Student: What is the target, and how does the starting design sit on it?

The target is a DUF559 domain-containing protein from Verrucomicrobiota: MKLLRHRDAIPPSRLERKFFLFWQSLGGPDLKREFRFHQTRKWRADFAHIESRTLIEIEGGIYIQGRHNRPQGFAADAEKYLEAALDGWCVLRLTELQITASTVERIIALIQTAGVKSV

The starting design is a 64-residue minibinder: MFEMIEAIFEDGDEDDIELFEEVLKSLNPKQREKFFERVIKYLKKNYDEETFEKFKKKFEKLMQ

In silico complex, binder last:
Amino acid sequence: MKLLRHRDAIPPSRLERKFFLFWQSLGGPDLKREFRFHQTRKWRADFAHIESRTLIEIEGGIYIQGRHNRPQGFAADAEKYLEAALDGWCVLRLTELQITASTVERIIALIQTAGVKSV
Amino acid sequence: MFEMIEAIFEDGDEDDIELFEEVLKSLNPKQREKFFERVIKYLKKNYDEETFEKFKKKFEKLMQ
């Protein structure tokens, strides 16, 4: 058995919760949370759809942190997403501006089409 | 699935309920209708009638 109740069902950030509510309300397929996509680095993506090899990152707090004095944070993020892309992951990065019904619906359509097309 | 939605119905706090209401208001009528149909089908499959009716009432209240 496991303690998969509320802790695993409810993401810790409000933006992640909002995204996940849109996702479930719009019929999105199951996503892995806090998914490790790299064999040796401890990187995790907020959400992953493994069948379509898609990672979804919710970019919260970007206005507070990334504006003035975080060049190391930017460079570290660039490395993370470069290595994900080189390993064949489609990386989608969403701020609060992208967390809308229209955008989430388009992402669901993308990953469902990618899964079917895989011959 | 509906893991987060179920968790909110079980013991979600007021902030999560308000967030869910905000999300539902963002959906167009067709999206809301499809969502309601999926939820009803899921609840009927996984719960007895008494529990189903309780969730259905909560859900209808959230939808309007």
């Amino acid at each position: 058995m496991k303690l998969l109740r509320h802790r695993d069902a409810i993401p810790p950030s409000r933006l992640e919760r909002k995204f996940f509510l849109f996702w479930q309300s719009l019929g999105g397929p199951d996503l892995k949370r806090e998914f490790r996509f790299h064999q040796t680095r401890k990187w995790r993506a907020d959400f992953a759809h493994i069948e379509s090899r898609t990672l979804i990152e919710i970019e919260g707090g970007i206005y507070i942190q990334g504006r003035h004095n975080r060049p190391q944070g930017f460079a570290a993020d660039a490395e993370k997403y470069l290595e994900a892309a080189l390993d064949g992951w489609c990386v989608l990065r969403l701020t609060e501006l992208q967390i809308t019904a229209s955008t989430v619906e388009r992402i669901i359509a993308l990953i469902q089409t990618a899964g079917v097309k895989s011959v | 699935m509906f893991e987060m939605i179920e968790a909110i119905f079980e013991d979600g706090d007021e902030d999560d309920i308000e967030l869910f209401e905000e999300v539902l208001k963002s959906l167009n009528p067709k999206q809301r209708e499809k969502f309601f149909e999926r939820v009803i089908k899921y609840l009927k499959k996984n719960y007895d009638e008494e529990t189903f009716e309780k969730f259905k009432k909560k859900f209808e209240k959230l939808m309007q």

Tutor: Every structure and change in binding here comes from computation rather than experiment. Three binder helices gather around the target helix running from Arg14 to Leu26. In the first, Met4 and Ile8 lie against target Leu21, and Ala7 meets a neighbouring target loop. The second brings Leu19, Phe20 and Val23 to that same leucine, while Asp16 and Glu22 form salt bridges with target Arg17 and Lys18. From the third, Gln31, Phe35 and Arg38 reach the region around target Ser25 and Leu26.

Student: How does binding shift, if at all, with the Asp11Glu mutant?

Tutor: It doesn't shift appreciably in the prediction. Binder Asp11, in a loop, only grazes target His6. Glutamate keeps the charge and is one carbon longer, reaching target Arg5 and His6, but this peripheral contact seems worth little. The starting design remains the running best.

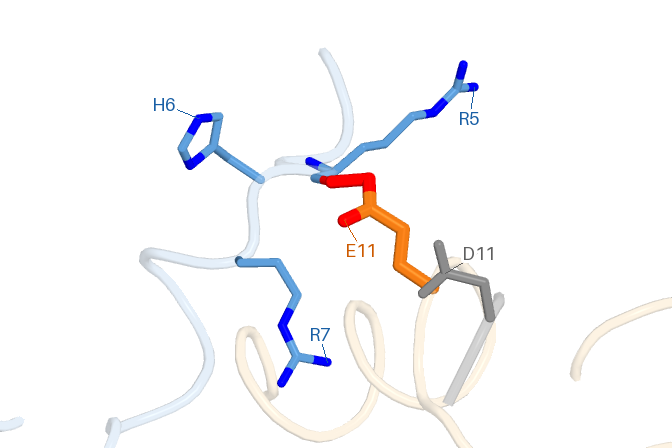
Asp11Glu beside target Arg5, His6 and Arg7, with the old side chain gray, the new one orange and target residues blue. The close-ups each come from a single predicted structure, whose polar contacts are dashed; the text follows the consensus of the predictions, so the two can differ.

Student: What does Phe20Asp do to binding?

Tutor: It greatly weakens predicted binding. Binder Phe20, in the second helix, rests on target Leu21. With aspartate there is no reliable placement of the binder, so new contacts can't be read. Probably a small, charged group cannot replace the ring's nonpolar surface.

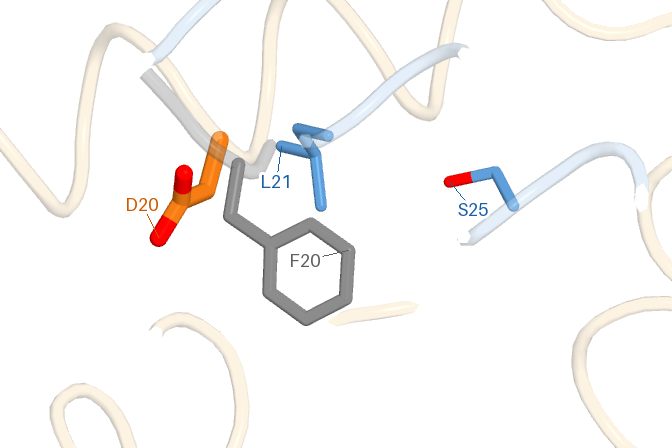
Phe20Asp with target Leu21 and Ser25.

Student: Judge Met4Phe: does binding drop?

Tutor: No, it is predicted to hold steady. Binder Met4 nestles among target Ile10, Pro11, Arg17, Phe20 and Leu21, and phenylalanine touches the same set. The backbone hydrogen bond to target Gln24 goes, as does binder Ile8's contact with target Leu21. This broad patch appears to accept either large hydrophobic residue. Methionine stays.

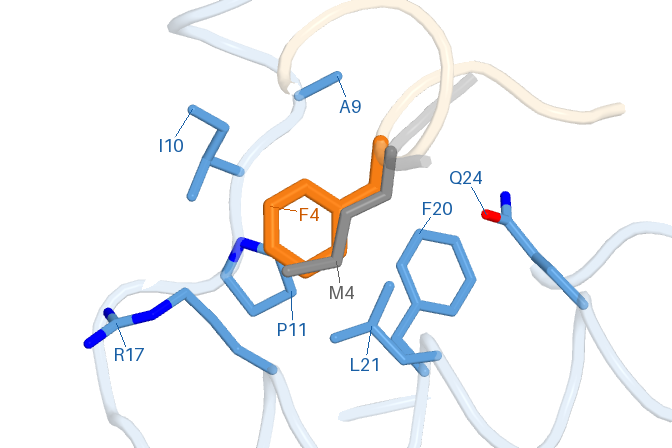
Met4Phe among target Ile10, Pro11, Arg17, Phe20, Leu21 and Gln24.

Student: True or false: Leu19Tyr would boost affinity.

Tutor: False; predicted affinity falls steeply. Binder Leu19, in the second helix, fits between target Leu21 and the long side chains of Arg14, Arg17 and Lys18. Tyrosine hydrogen-bonds to Arg14 and leans on it, but loses the others. The rigid ring probably cannot settle where leucine does.

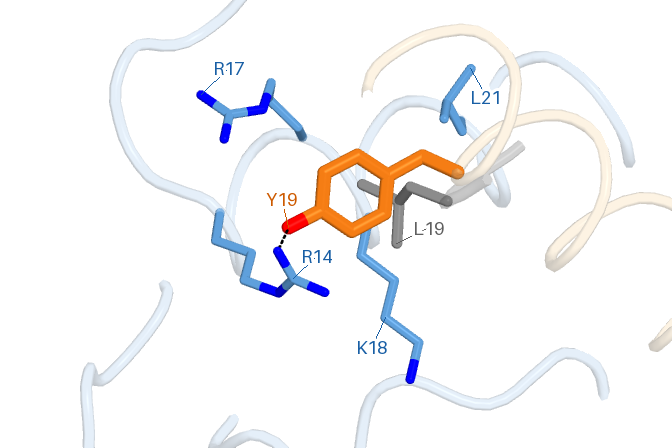
Leu19Tyr with target Arg14, Arg17, Lys18 and Leu21.

Student: Does Asp15Phe weaken or strengthen the binder's grip?

Tutor: It weakens the modelled grip. Binder Asp15, in the second helix, only brushes target Arg14. Phenylalanine lies against that arginine, but the binder's first helix loses contacts: Met4 with target Pro11, Ala7 with target Ile10, and Ile8 with target Leu21. Those losses, and removing a negative charge near arginine, may outweigh the gain.

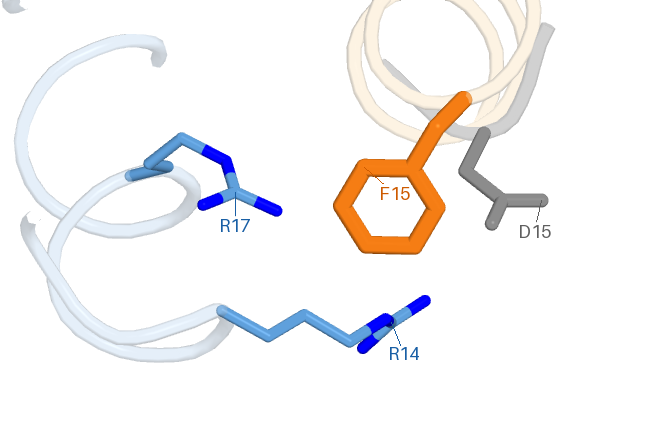
Asp15Phe near target Arg14 and Arg17.

Student: Which way does Glu22Asp move binding?

Tutor: Neither way to speak of, by the calculation. Binder Glu22 pairs with target Lys18, while the shorter aspartate makes no lasting contact. That salt bridge seems to add little, perhaps because water competes for both charges. Glutamate stays.

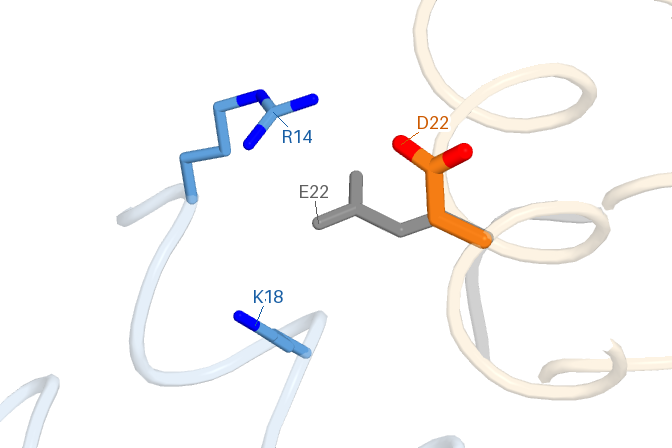
Glu22Asp near target Arg14 and Lys18.

Student: What is the effect of Val23Trp?

Tutor: Predicted binding is much weaker. Binder Val23, in the second helix, tucks against target Leu21 and Phe22. With tryptophan, the complex can't be modelled with confidence. The likely cause is that the double ring is too bulky for this spot.

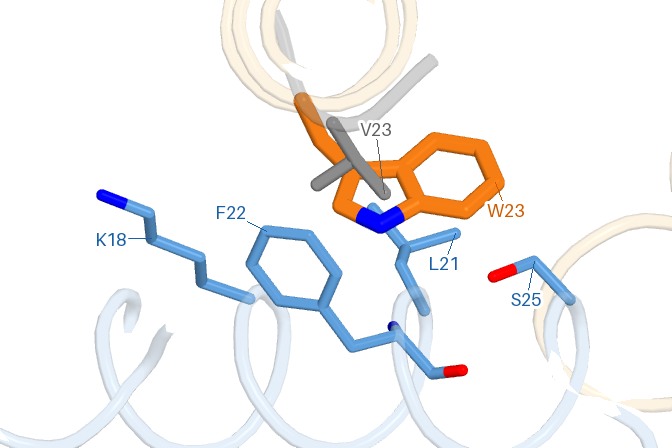
Val23Trp with target Lys18, Leu21, Phe22 and Ser25.

Student: Does binding drop with Phe2Leu?

Tutor: No, computed binding holds level. Binder Phe2, in the opening loop, skims target Gln24, and leucine makes fuller contact with it. Exchanging these hydrophobic residues at the rim apparently matters little, and the mutation is not kept.

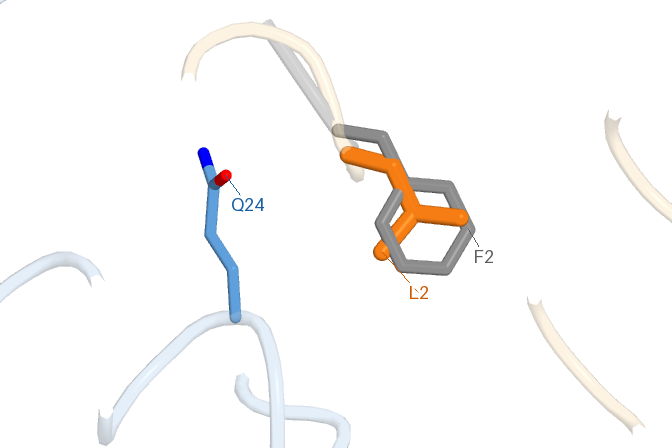
Phe2Leu beside target Gln24.

Student: True or false: Val23Glu raises affinity.

Tutor: False; expected affinity goes far down. Glutamate still touches target Leu21 and Phe22, as valine does, but it presses a charge against nonpolar side chains, which probably costs it favorable contact with water. Next door, binder Glu22 also loses its salt bridge to target Lys18.

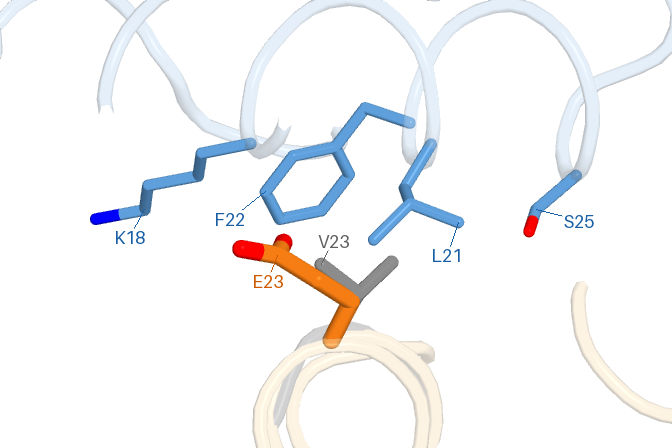
Val23Glu with target Lys18, Leu21, Phe22 and Ser25.

Student: Does Ile5Val tighten or loosen the grip?

Tutor: Neither; the predicted grip is essentially unchanged. At binder Ile5, in the first helix, there is a backbone hydrogen bond to target Gln24. Valine only glances off target Leu21 and Gln24, but it is similarly branched and hydrophobic, which may suffice. Isoleucine stays.

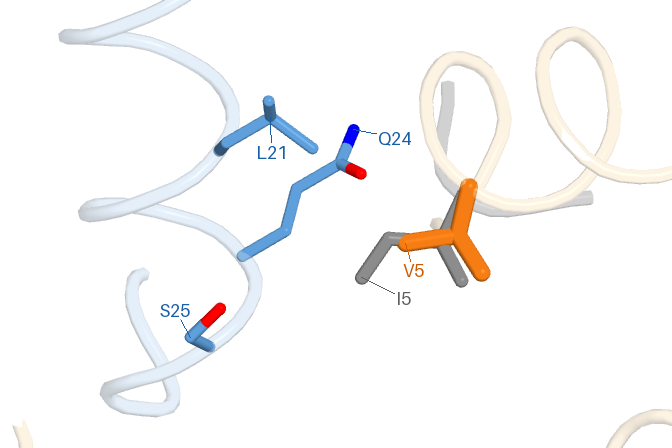
Ile5Val near target Leu21, Gln24 and Ser25.

Student: How does binding shift with Leu19Ala?

Tutor: It shifts downward in the prediction. Alanine gives up leucine's contacts with target Arg14, Arg17 and Lys18 and scarcely reaches Leu21. Binder Asp16 also switches its salt bridge from target Arg17 to Arg7. A methyl group presumably leaves the space underfilled, though that costs less than tyrosine does.

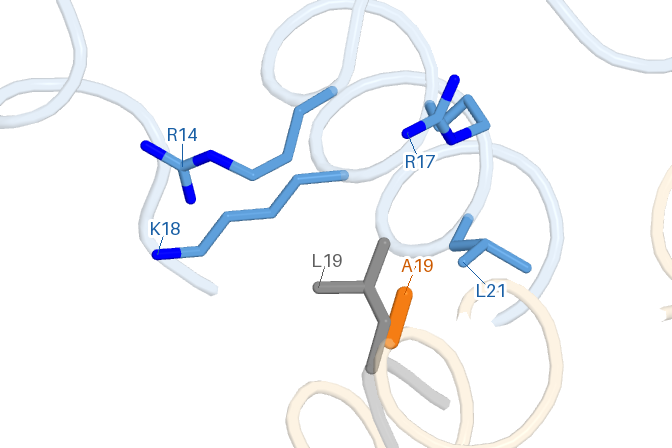
Leu19Ala with target Arg14, Arg17, Lys18 and Leu21.

Student: What does Val23Leu do?

Tutor: Nothing notable; modelled binding holds steady. Leucine keeps valine's contacts with target Leu21 and Phe22 and adds Ser25. Elsewhere there are trades: binder Ile5 gains contact with target Leu21, for instance, while binder Ile8 and Leu19 lose it. A modestly larger nonpolar residue seems tolerable here, but valine stays.

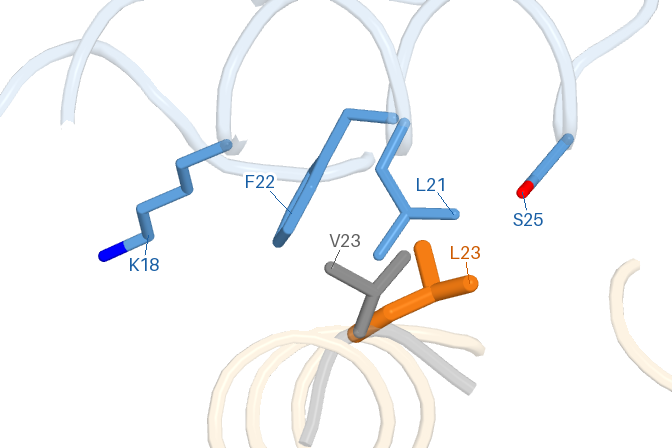
Val23Leu with target Lys18, Leu21, Phe22 and Ser25.

Student: Judge Ala7Val: does binding fall?

Tutor: No, it is computed to stay about the same. Binder Ala7, in the first helix, meets target His6 and Ile10, and so does valine. The extra bulk appears to fit without finding a new partner. The running best is still the starting design.

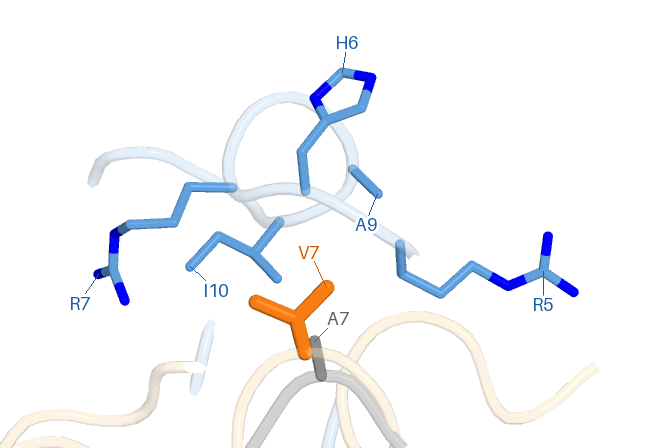
Ala7Val beside the target loop bearing His6 and Ile10.

Student: True or false: Glu3Pro would boost affinity.

Tutor: True, predicted affinity goes up. Binder Glu3 hardly touches target Ala9 and Gln24, whereas proline sits against target Phe20 and Gln24, although binder Met4 loses target Pro11. Proline's nonpolar ring plausibly suits the aromatic surface, and its constrained backbone is often welcome at the start of a helix, as here. This mutant becomes the running best.

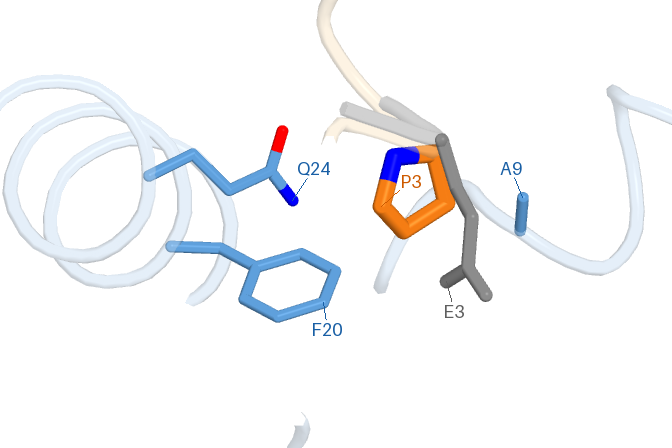
Glu3Pro with target Ala9, Phe20 and Gln24.

Student: On top of Glu3Pro, does Ile5Asp weaken or strengthen the grip?

Tutor: It weakens the predicted grip severely. In the running best, binder Ile5 both rests on target Gln24 and makes the backbone hydrogen bond. Aspartate holds no stable contact, and the binder changes position: its Pro3 leaves target Gln24, and its Met4 loses target Arg17 and the bond to Gln24. Since valine is tolerated in the starting design, hydrophobic character here may help seat the helix.

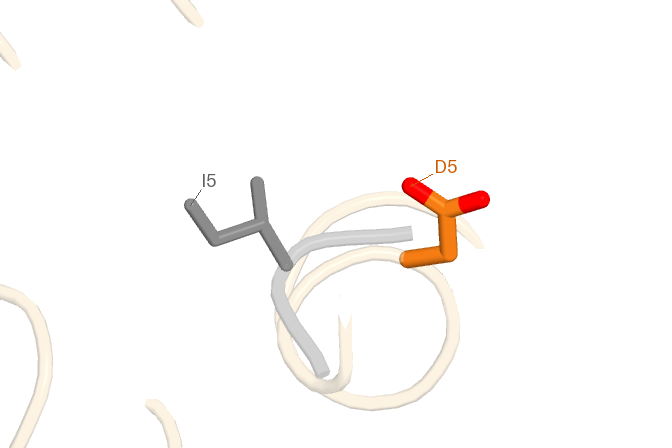
Ile5Asp, with the old binder laid onto the new pose and no target residue near enough to be drawn.

Student: How does Leu19Phe shift binding?

Tutor: Sharply downward, as modelled. Phenylalanine keeps target Arg14 and Lys18 but loses Arg17 and Leu21. Binder Asp15 gains a salt bridge to target Arg14, yet binder Met4 and Ile5 lose their backbone hydrogen bonds to target Gln24. As phenylalanine lacks tyrosine's hydroxyl, the ring itself looks like the problem. Leu19 stays.

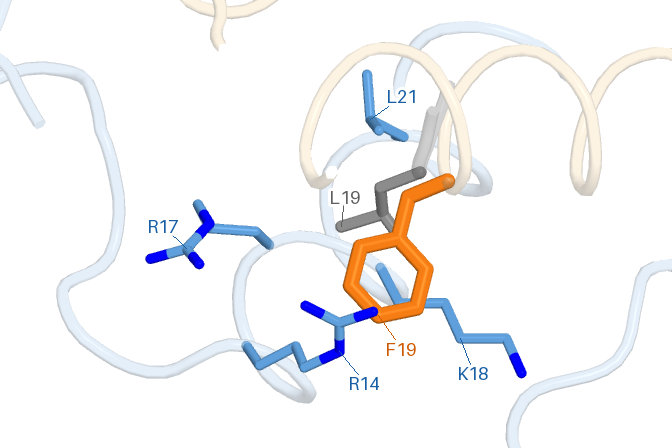
Leu19Phe with target Arg14, Arg17, Lys18 and Leu21.

Student: What does Ile5Pro do to binding?

Tutor: It weakens predicted binding greatly. Isoleucine's contacts with target Gln24 vanish and the binder moves, pulling its Pro3 off target Phe20 and Gln24 and its Met4 off target Arg17. Proline is nonpolar, but it has no backbone NH to donate and may distort the helix this far in. The running best keeps Ile5.

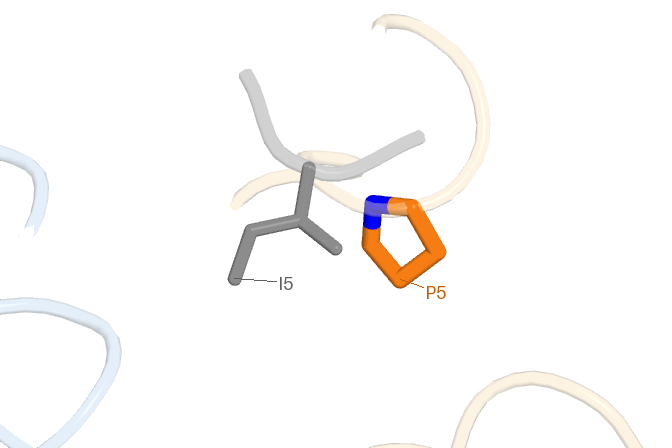
Ile5Pro, with the old binder laid onto the new pose and no target residue within drawing range.

Student: Judge Phe35Ala: does binding drop?

Tutor: No, it is predicted to climb. Binder Phe35, in the third helix, lies on target Ser25. Alanine keeps that contact, and binder Arg38 now also reaches target Gly27. Removing the ring may let the helix settle closer, though the contacts only partly explain the gain. The mutation is kept.

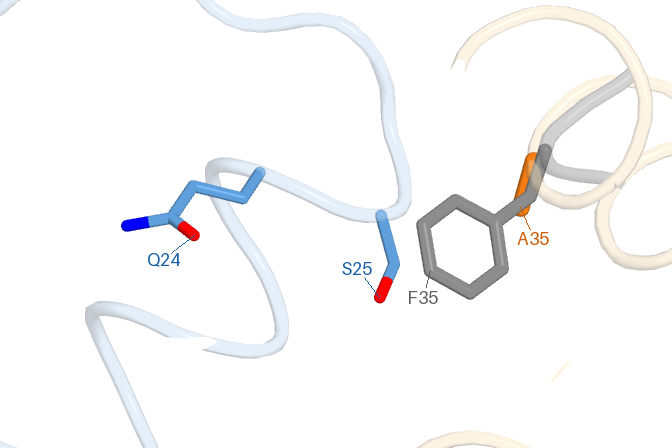
Phe35Ala near target Gln24 and Ser25.

Student: Which design comes out best overall?

Tutor: Glu3Pro/Phe35Ala, which has a confidently modelled interface and is predicted to bind better than the starting design.

Its sequence is: MFPMIEAIFEDGDEDDIELFEEVLKSLNPKQREKAFERVIKYLKKNYDEETFEKFKKKFEKLMQ

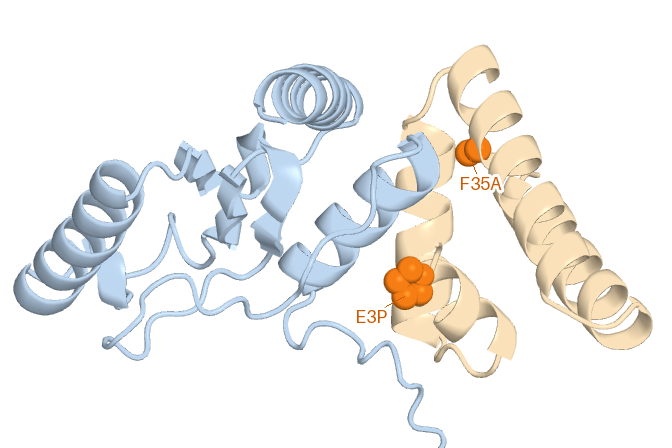
The whole final complex, with the target pale blue, the binder pale orange and the Glu3Pro/Phe35Ala side chains as orange spheres.

Student: So what does this target want from a binder?

Tutor: The predictions favor a well-fitted hydrophobic face around target Leu21 and Phe22. On the binder, position 19 does best with leucine, since alanine seems too small and aromatic rings fit poorly. Position 23 takes valine or leucine, and position 20 favors its phenylalanine over aspartate, the only alternative tried. Position 4 accepts methionine or phenylalanine, and position 5 isoleucine or valine.

Around that core, the predictions favor proline at binder position 3, against target Phe20 and Gln24, and a small alanine at position 35, over target Ser25. Conservative swaps at binder positions 2, 7, 11 and 22 make little computed difference, even when a contact appears or a salt bridge goes. They argue against negative charge at binder positions 5, 20 and 23, proline at 5, and aromatic bulk at 15, 19 and 23.